# Changing a minibinder against a DUF4189 domain protein

The target is a DUF4189 domain-containing protein from Mycobacteriaceae.

Target sequence: MSIKRLATQVAGGMGMAAAMAAFTVVPAHAEDTWVAIYYSRTSTVGNTAYGYANNVPTREAAEAAANDKCVYNGGTECKMAAVRKNGCAALAVLWSSNGRWHGGTGATIEEAEQDALAQNNGGSIFIEKCST

Starting binder: SEEGMTENQKKALMMIKMMRKMIKELEKQPEPDYKKIKVLKQLLEVIEDMLLKYGKVDPDLLKEVFEFMKEIKKEQ

Predicted structure:
Amino acid sequence: MSIKRLATQVAGGMGMAAAMAAFTVVPAHAEDTWVAIYYSRTSTVGNTAYGYANNVPTREAAEAAANDKCVYNGGTECKMAAVRKNGCAALAVLWSSNGRWHGGTGATIEEAEQDALAQNNGGSIFIEKCST
Amino acid sequence: SEEGMTENQKKALMMIKMMRKMIKELEKQPEPDYKKIKVLKQLLEVIEDMLLKYGKVDPDLLKEVFEFMKEIKKEQ
């Protein structure tokens, strides 16, 4: 009777839109989410591969998905560049002759960028992603 | 120079156009080299993101991508 009663009342005297508008859903509480970046660099020509995952519920899931994507994209030496809960990850690459790279993390994208560049001692941000 | 695009921006936009054309050409081959296509697509996405976010692309990245594209052409 309850669900059919609601539909019947809408059909009998109130518009369907009005009855649907009476049901407000309380937003779900935020849960922890993870971001991970994996990167492979095996030579200076045409071998760059990366993978990332964000907005996933566990560290293990983020790392596995990011690694799997890096491998799928052709990475032969995929390594974890960064992993972070409820924040941001970035990857800095020095595109000069040796291709040095390092990940970084932070609560904000700016912090993750600065952390990656500091740990890499320069370069430019190649990949950055947040989990929110 | 101040009103138009910088030399870096002009080079980046040209690179984007060349990469898109090369990807399409590679995809049309009888046996596409999907590894090279995936690499080009990832690099294209990064170049586009750098241009959008920073208004410029790292010149060393542009050089490396250009050399990669030359290698692809030699193999064809």

Every structure and change in binding described here is a computer prediction, not a laboratory observation.

## D49N and F68W

What happens when D49N removes a charge from the binder's helix 2 and F68W enlarges a ring on helix 3? Predicted affinity rises, and this design becomes the reference, the one to build on and compare against.

W68 rests against the target's V45 and G46, as F68 did, and binder L43 gains contact with target W95. Position 49 makes no lasting contact either way. The larger ring may cover the target loop better, though neither change is tested alone.

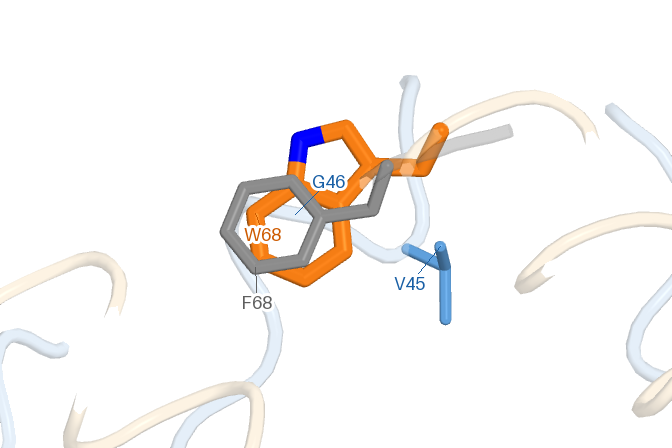
F68W beside target V45 and G46, with the old side chain gray, the new one orange and the target's residues blue. Throughout, dashed lines are the polar contacts of just the one model drawn; the text goes by what most predictions agree on, which may be fewer bonds.

## Q42W and L61I

How does Q42W on helix 2 fare alongside L61I on helix 3? The design ranks far worse, and the model cannot place it reliably.

In the reference, Q42 lies against target Y50 and L61 against target W95. Tryptophan may be too bulky, or isoleucine's branch near the backbone may spoil the fit. Neither is kept.

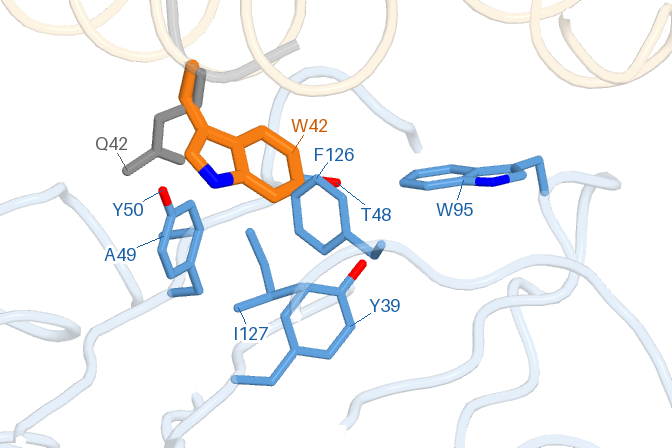
Q42W laid onto the reference pose, near target Y50, W95 and F126.

## K38W, Q42M and L43V

What follows from rewriting helix 2 with K38W, Q42M and L43V? The result is a poorer predicted binder, so the reference stands.

Previously K38 hydrogen-bonded to the backbone of target Y72, Q42 met target Y50, and L43 touched target V45 and W95. Now the binder sits differently, and none of the replacements holds a contact. Losing the polar side chains may remove what keeps the helix aligned.

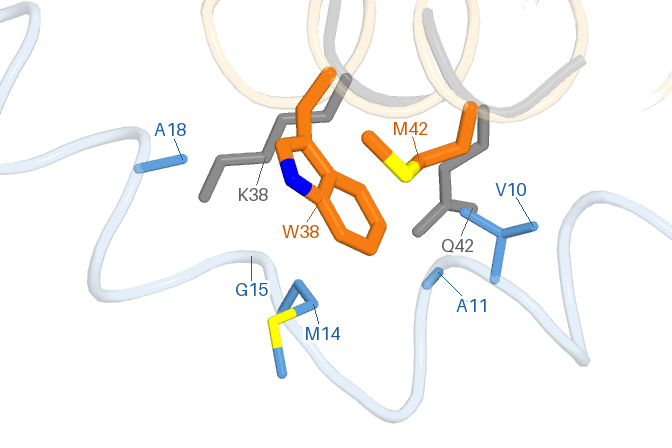
K38W and Q42M, with the old binder laid onto the new pose, near target V10, M14 and A18.

## K38Y and L61F

Suppose both helices receive an aromatic ring, through K38Y and L61F? By the model, this design is far less likely to bind, and it is dropped.

No dependable arrangement emerges. Tyrosine probably cannot reproduce lysine's flexible reach to the backbone of target Y72, while phenylalanine may crowd target W95.

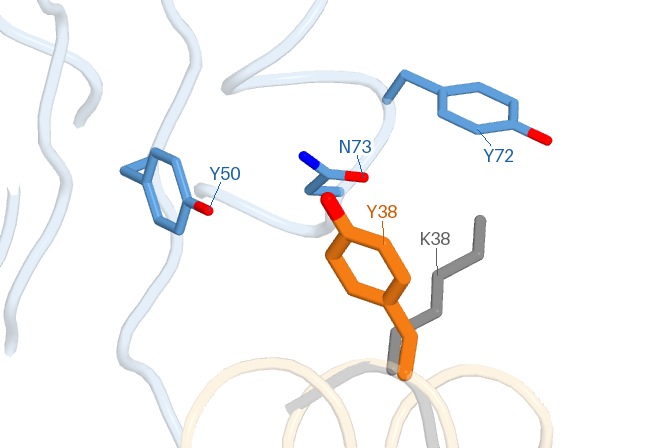
K38Y laid onto the reference pose, beside target Y50, Y72 and N73.

## V46F, D58Q and E64W

What do the larger side chains of V46F, D58Q and E64W bring? Predicted affinity falls steeply, and the binder's placement becomes uncertain.

In the reference, which stays, V46 touches target F126, E64 touches target V45, and the loop residue D58 hydrogen-bonds to target S124. Added bulk at any of these sites could push the surfaces apart.

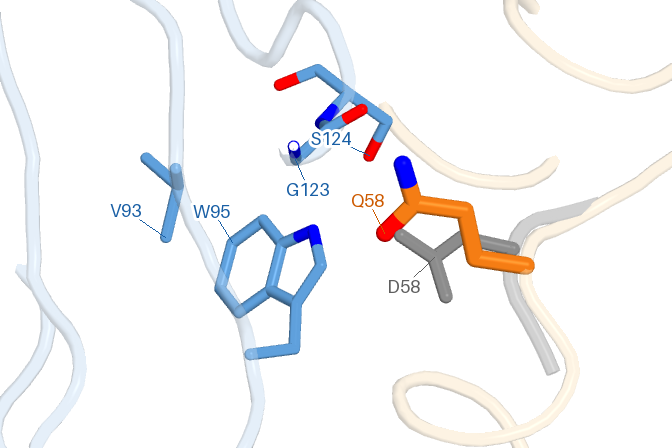
D58Q laid onto the reference pose, near target W95, G123 and S124.

## E45W, K53D and Y54H

How does helix 2 respond to E45W, K53D and Y54H? The design underperforms badly in silico and is set aside without a trustworthy pose.

E45 and Y54 only graze the target in the reference, but K53 forms salt bridges with target E113 and E128. Aspartate would face those acids with a like charge, so repulsion is a plausible contributor.

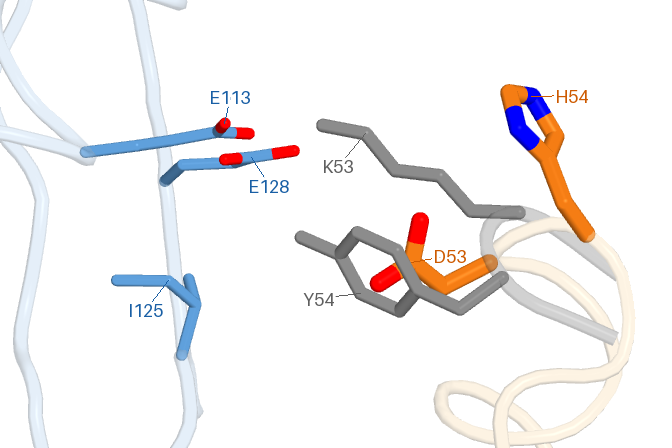
Y54H and K53D laid onto the reference pose, by target E113, I125 and E128.

## D58P and L61Y

What about D58P in the binder's loop, with L61Y just beyond it? This pair ranks far worse and is discarded.

The model settles on no clear complex. Proline restricts the backbone and cannot make aspartate's hydrogen bond to target S124, while tyrosine may not fit where leucine meets target W95.

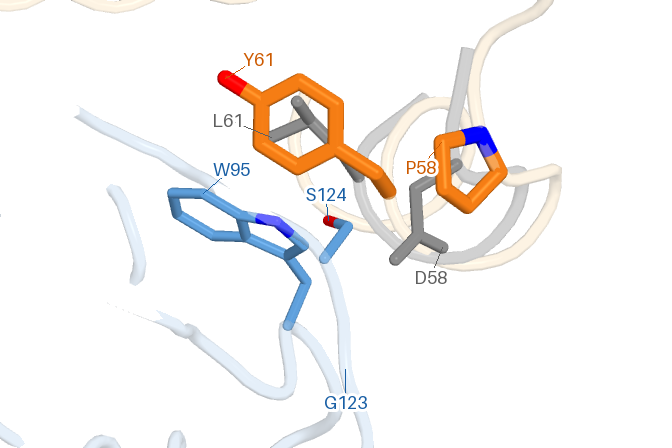
D58P and L61Y laid onto the reference pose, near target W95, G123 and S124.

## K53N, D58Y and E64D

Where do K53N, D58Y and E64D lead? They give a much poorer predicted binder, leaving the reference in place.

Neutral asparagine cannot form salt bridges with target E113 and E128, tyrosine brings bulk beside target S124, and aspartate shortens the reach toward target V45. Any of these could matter, but the pose is too uncertain to tell.

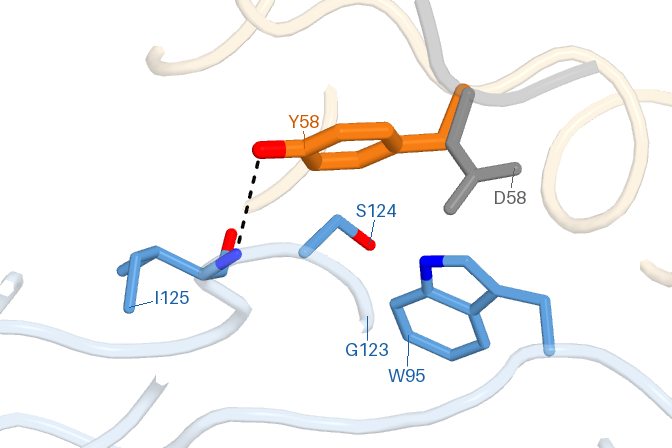
D58Y with target W95, G123, S124 and I125.

## M50Q and K70Q

What happens when M50Q and K70Q put glutamine on helices 2 and 3? The design outperforms the reference in silico and replaces it.

M50 only brushed target W95, S124 and I125. Q50 hydrogen-bonds to S124 and the backbone of I125, so an amide of similar length seems to suit this strand better. Position 70 stays out of contact, making Q50 the likelier, though unproven, cause.

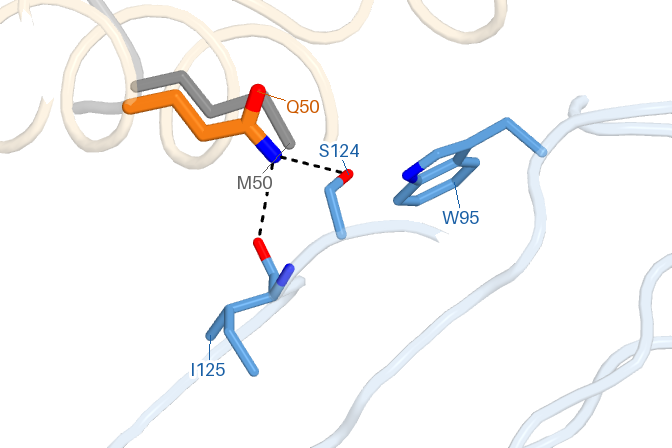
M50Q beside target W95, S124 and I125.

## Y34Q and V39T

How do Y34Q and V39T, early in helix 2, affect the prediction? The design ranks better, and both changes carry forward.

Threonine resembles valine in shape but has a hydroxyl. T39 keeps the contact with target G46 and adds a hydrogen bond to the backbone of target T48. Binder K35 also bonds to that backbone, and binder D60 reaches target S96. These additions may explain the gain, since position 34 has no stable partner before or after.

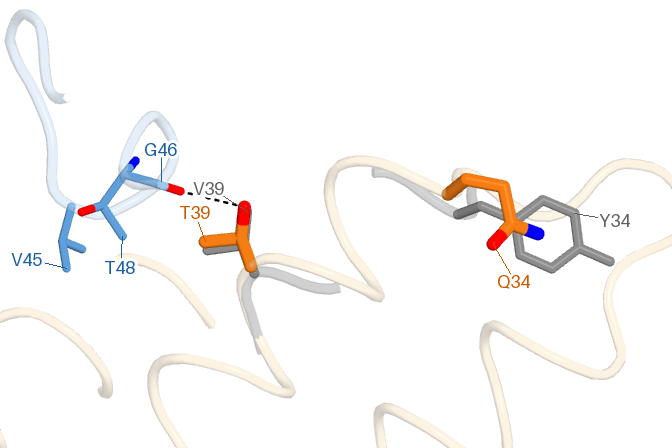
V39T and Y34Q with target V45, G46 and T48.

## Y54K and D58L

What if Y54K adds a positive charge while D58L removes a negative one? Predicted affinity falls, and neither is kept.

K54 trades a hydrogen bond to target E113 for salt bridges with E113 and E128. L58 still touches target S124 but cannot hydrogen-bond to it, and binder Q50 loses its bonds to that strand too. The new charge pairs apparently fail to make up for this disrupted polar network.

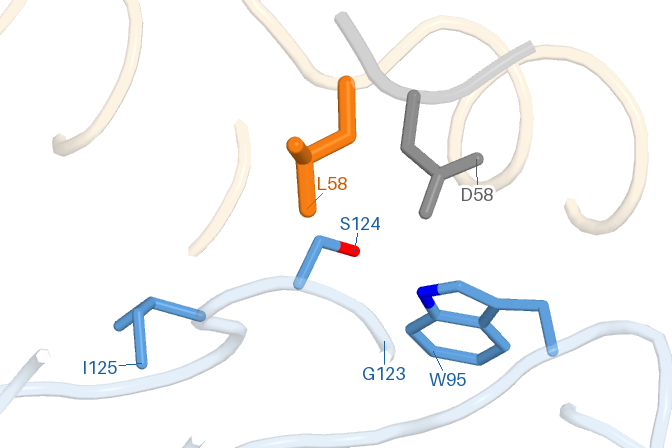
D58L next to target W95, S124 and I125.

## P59E and L62M

What comes of P59E and L62M at the start of helix 3? The design ranks about the same, so the reference stays.

Neither position engages the target, before or after. Binder D60 loses its contact with target S96, which suggests that this contact contributes little.

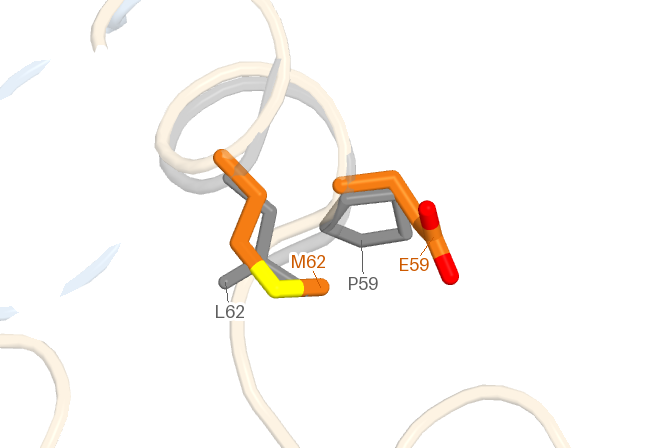
P59E and L62M, with no target residue close enough to draw.

## M22L and P59E

And if P59E is paired with M22L on helix 1? Predicted affinity is essentially unchanged, and the pair is not adopted.

Both positions lack a regular partner on the target. The hydrogen bond from binder K35 to the backbone of target T48 disappears at no evident cost.

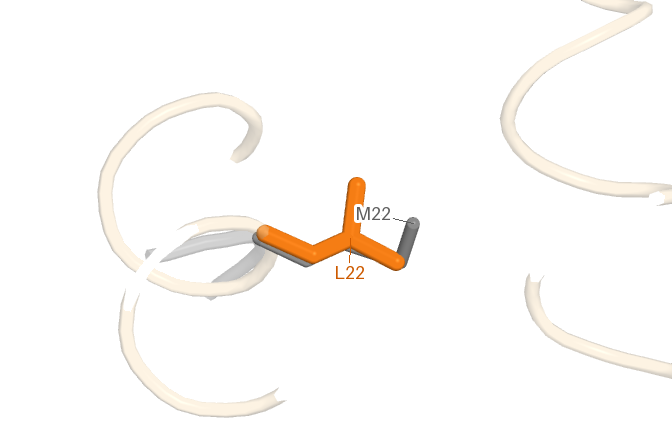
M22L, with no target residue near enough to show.

## V46M and D60L

What is the effect of V46M on helix 2 with D60L on helix 3? By the model, binding becomes far less likely, and both are dropped.

M46 keeps target F126, L60 keeps target S96, and both now touch target W95. Binder K35 loses its bond to target T48, but that loss was tolerated in the previous design. The contacts do not explain so large a fall.

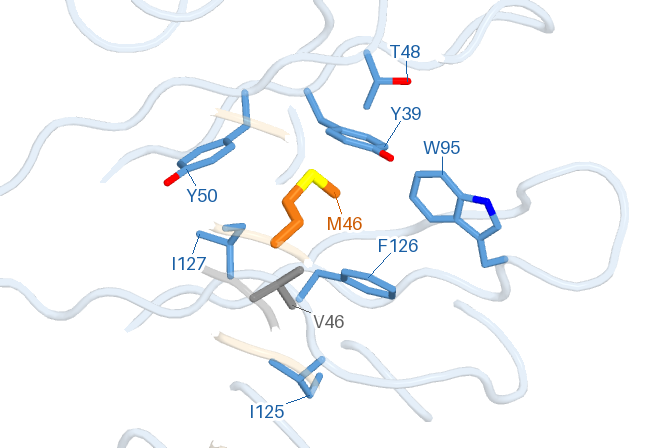
V46M among target Y50, W95 and F126.

## M22L, E64Y and K74R

How does M22L fare with E64Y and K74R on helix 3? This is a better predicted binder, and it becomes the reference.

E64 lay against target V45, W95 and S96. Y64 covers V45, T48 and W95 and hydrogen-bonds to the backbone of target G46. Binder Q42 and L43 gain contact with target F126, while binder K35 and T39 lose their bonds to target T48, which T39 now leans on. Positions 22 and 74 make no lasting contact, so tyrosine's ring and hydroxyl offer the likeliest explanation, though Y64 is not tested alone.

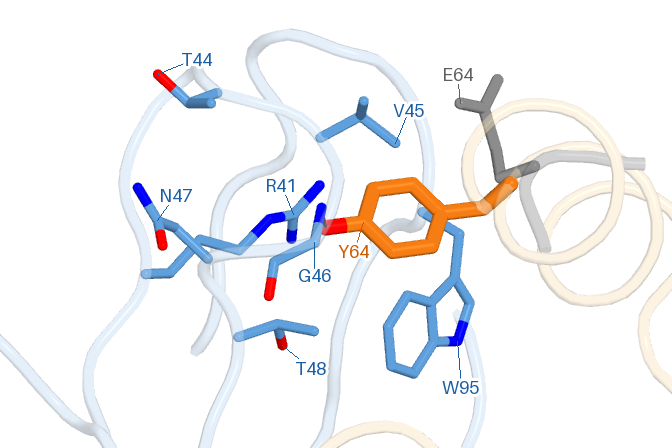
E64Y with target V45, G46, T48 and W95.

## Y64F and W68F

What if Y64F and W68F turn both helix 3 rings into phenylalanine? The design underperforms in silico, so Y64 and W68 remain.

F68 still meets target V45 and G46. F64 keeps target T48 and W95 but loses V45 and, lacking a hydroxyl, the bond to G46. Binder T39 and L43 also slip off T48. This suggests that the hydroxyl matters, although the smaller ring at 68 may share responsibility.

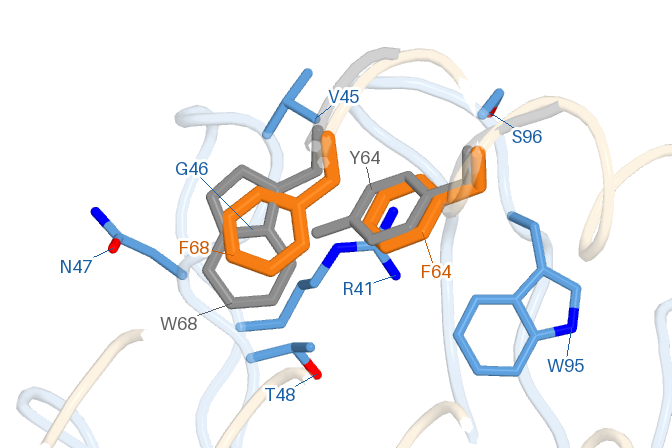
Y64F and W68F near target V45, G46, T48 and W95.

## K38V, L61R and E71Y

What results when K38V, L61R and E71Y redistribute charge across helices 2 and 3? Predicted affinity drops sharply, and the reference holds.

The model finds no convincing placement. Valine is probably too short to reach target Y72 and N73 as K38 does, arginine puts a charge where leucine meets target W95, and tyrosine adds bulk where E71 touches target V45.

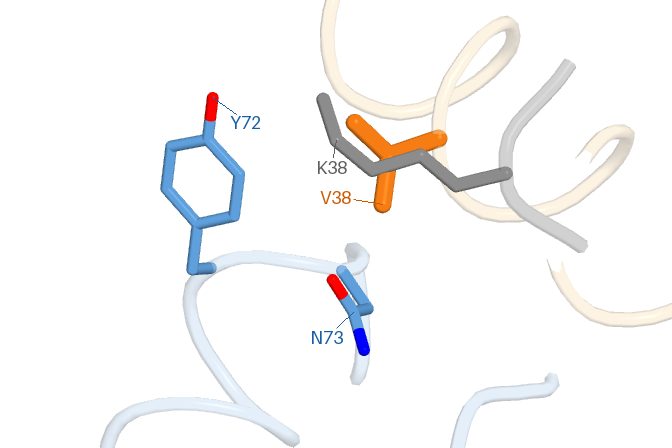
K38V beside target Y72 and N73.

## K38L and Q42L

How does leucine serve on helix 2, in K38L and Q42L? The design ranks far worse and is not kept.

L38 loses touch with target Y72 and N73. L42 still lies against target Y50 and F126, but gives up N73 and the hydrogen bond to Y50's backbone. Nearby contacts with target G74 and T48 vanish too. Hydrophobic contact alone seems insufficient here.

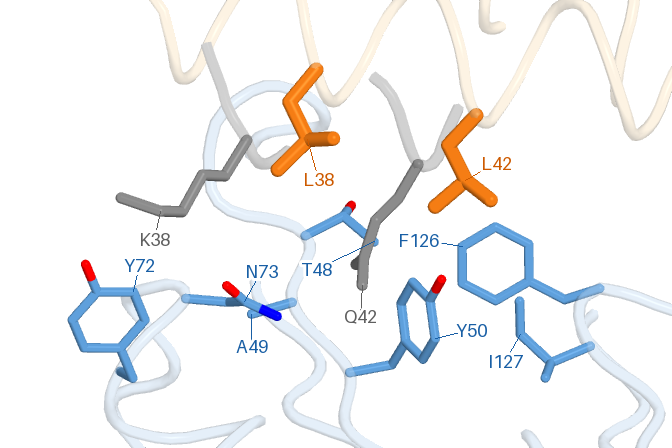
Q42L and K38L with target Y50, Y72, N73 and F126.

## Q42Y and W68Q

What happens when Q42Y adds a ring and W68Q removes one? The outcome is a far poorer predicted binder, and the reference stays.

The pose shifts. Y42 hydrogen-bonds to the backbone of target F126 instead of Y50, and Q68 meets target N47 instead of V45 and G46. Contacts with target Y72 and T48 are lost, so the new bond may come at the price of the wider fit.

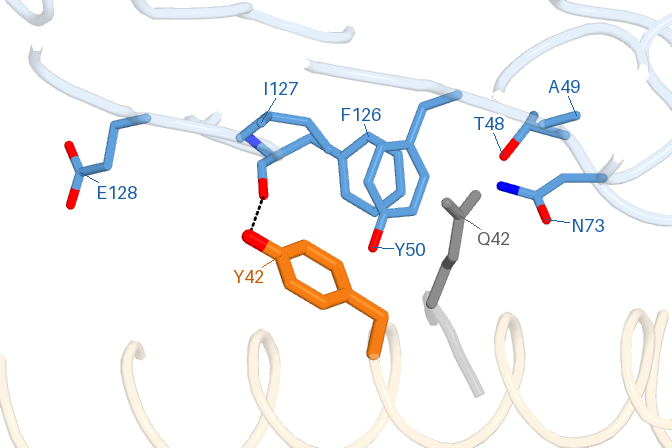
Q42Y among target Y50, N73, F126 and I127.

## What the target wants from a binder

Which design leads overall? It is the one carrying M22L, Y34Q, V39T, D49N, M50Q, E64Y, F68W, K70Q and K74R. It ranks far better than the start, and its interface is predicted with confidence.

Final binder: SEEGMTENQKKALMMIKMMRKLIKELEKQPEPDQKKIKTLKQLLEVIENQLLKYGKVDPDLLKYVFEWMQEIKREQ

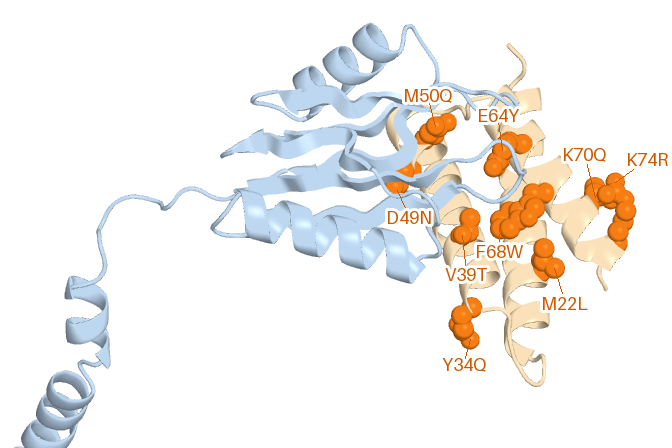
The whole final complex, with the target pale blue, the binder pale orange and side chains that differ from the start as orange spheres.

The predictions favor modest aliphatic side chains at the center, where binder L43, V46 and L61 cover target W95 and F126. Along the target's V45 and G46 loop, they favor aromatic Y64 and W68, with a hydroxyl at 64 to reach the backbone.

Around this center they favor well-placed polar residues: binder K38 by target Y72 and N73, T39 by target T48, Q42 bonding to the backbone of target Y50, and Q50 and D58 bonding to the target strand at S124. The target's E113 and E128 suit the positive charge of binder K53, with Y54 alongside.

The predictions disfavor designs with hydrophobic or aromatic replacements at 38 and 42, larger residues at 46, or the loss of K53, D58 or L61. Because every change comes with others, these preferences are inferences from combinations.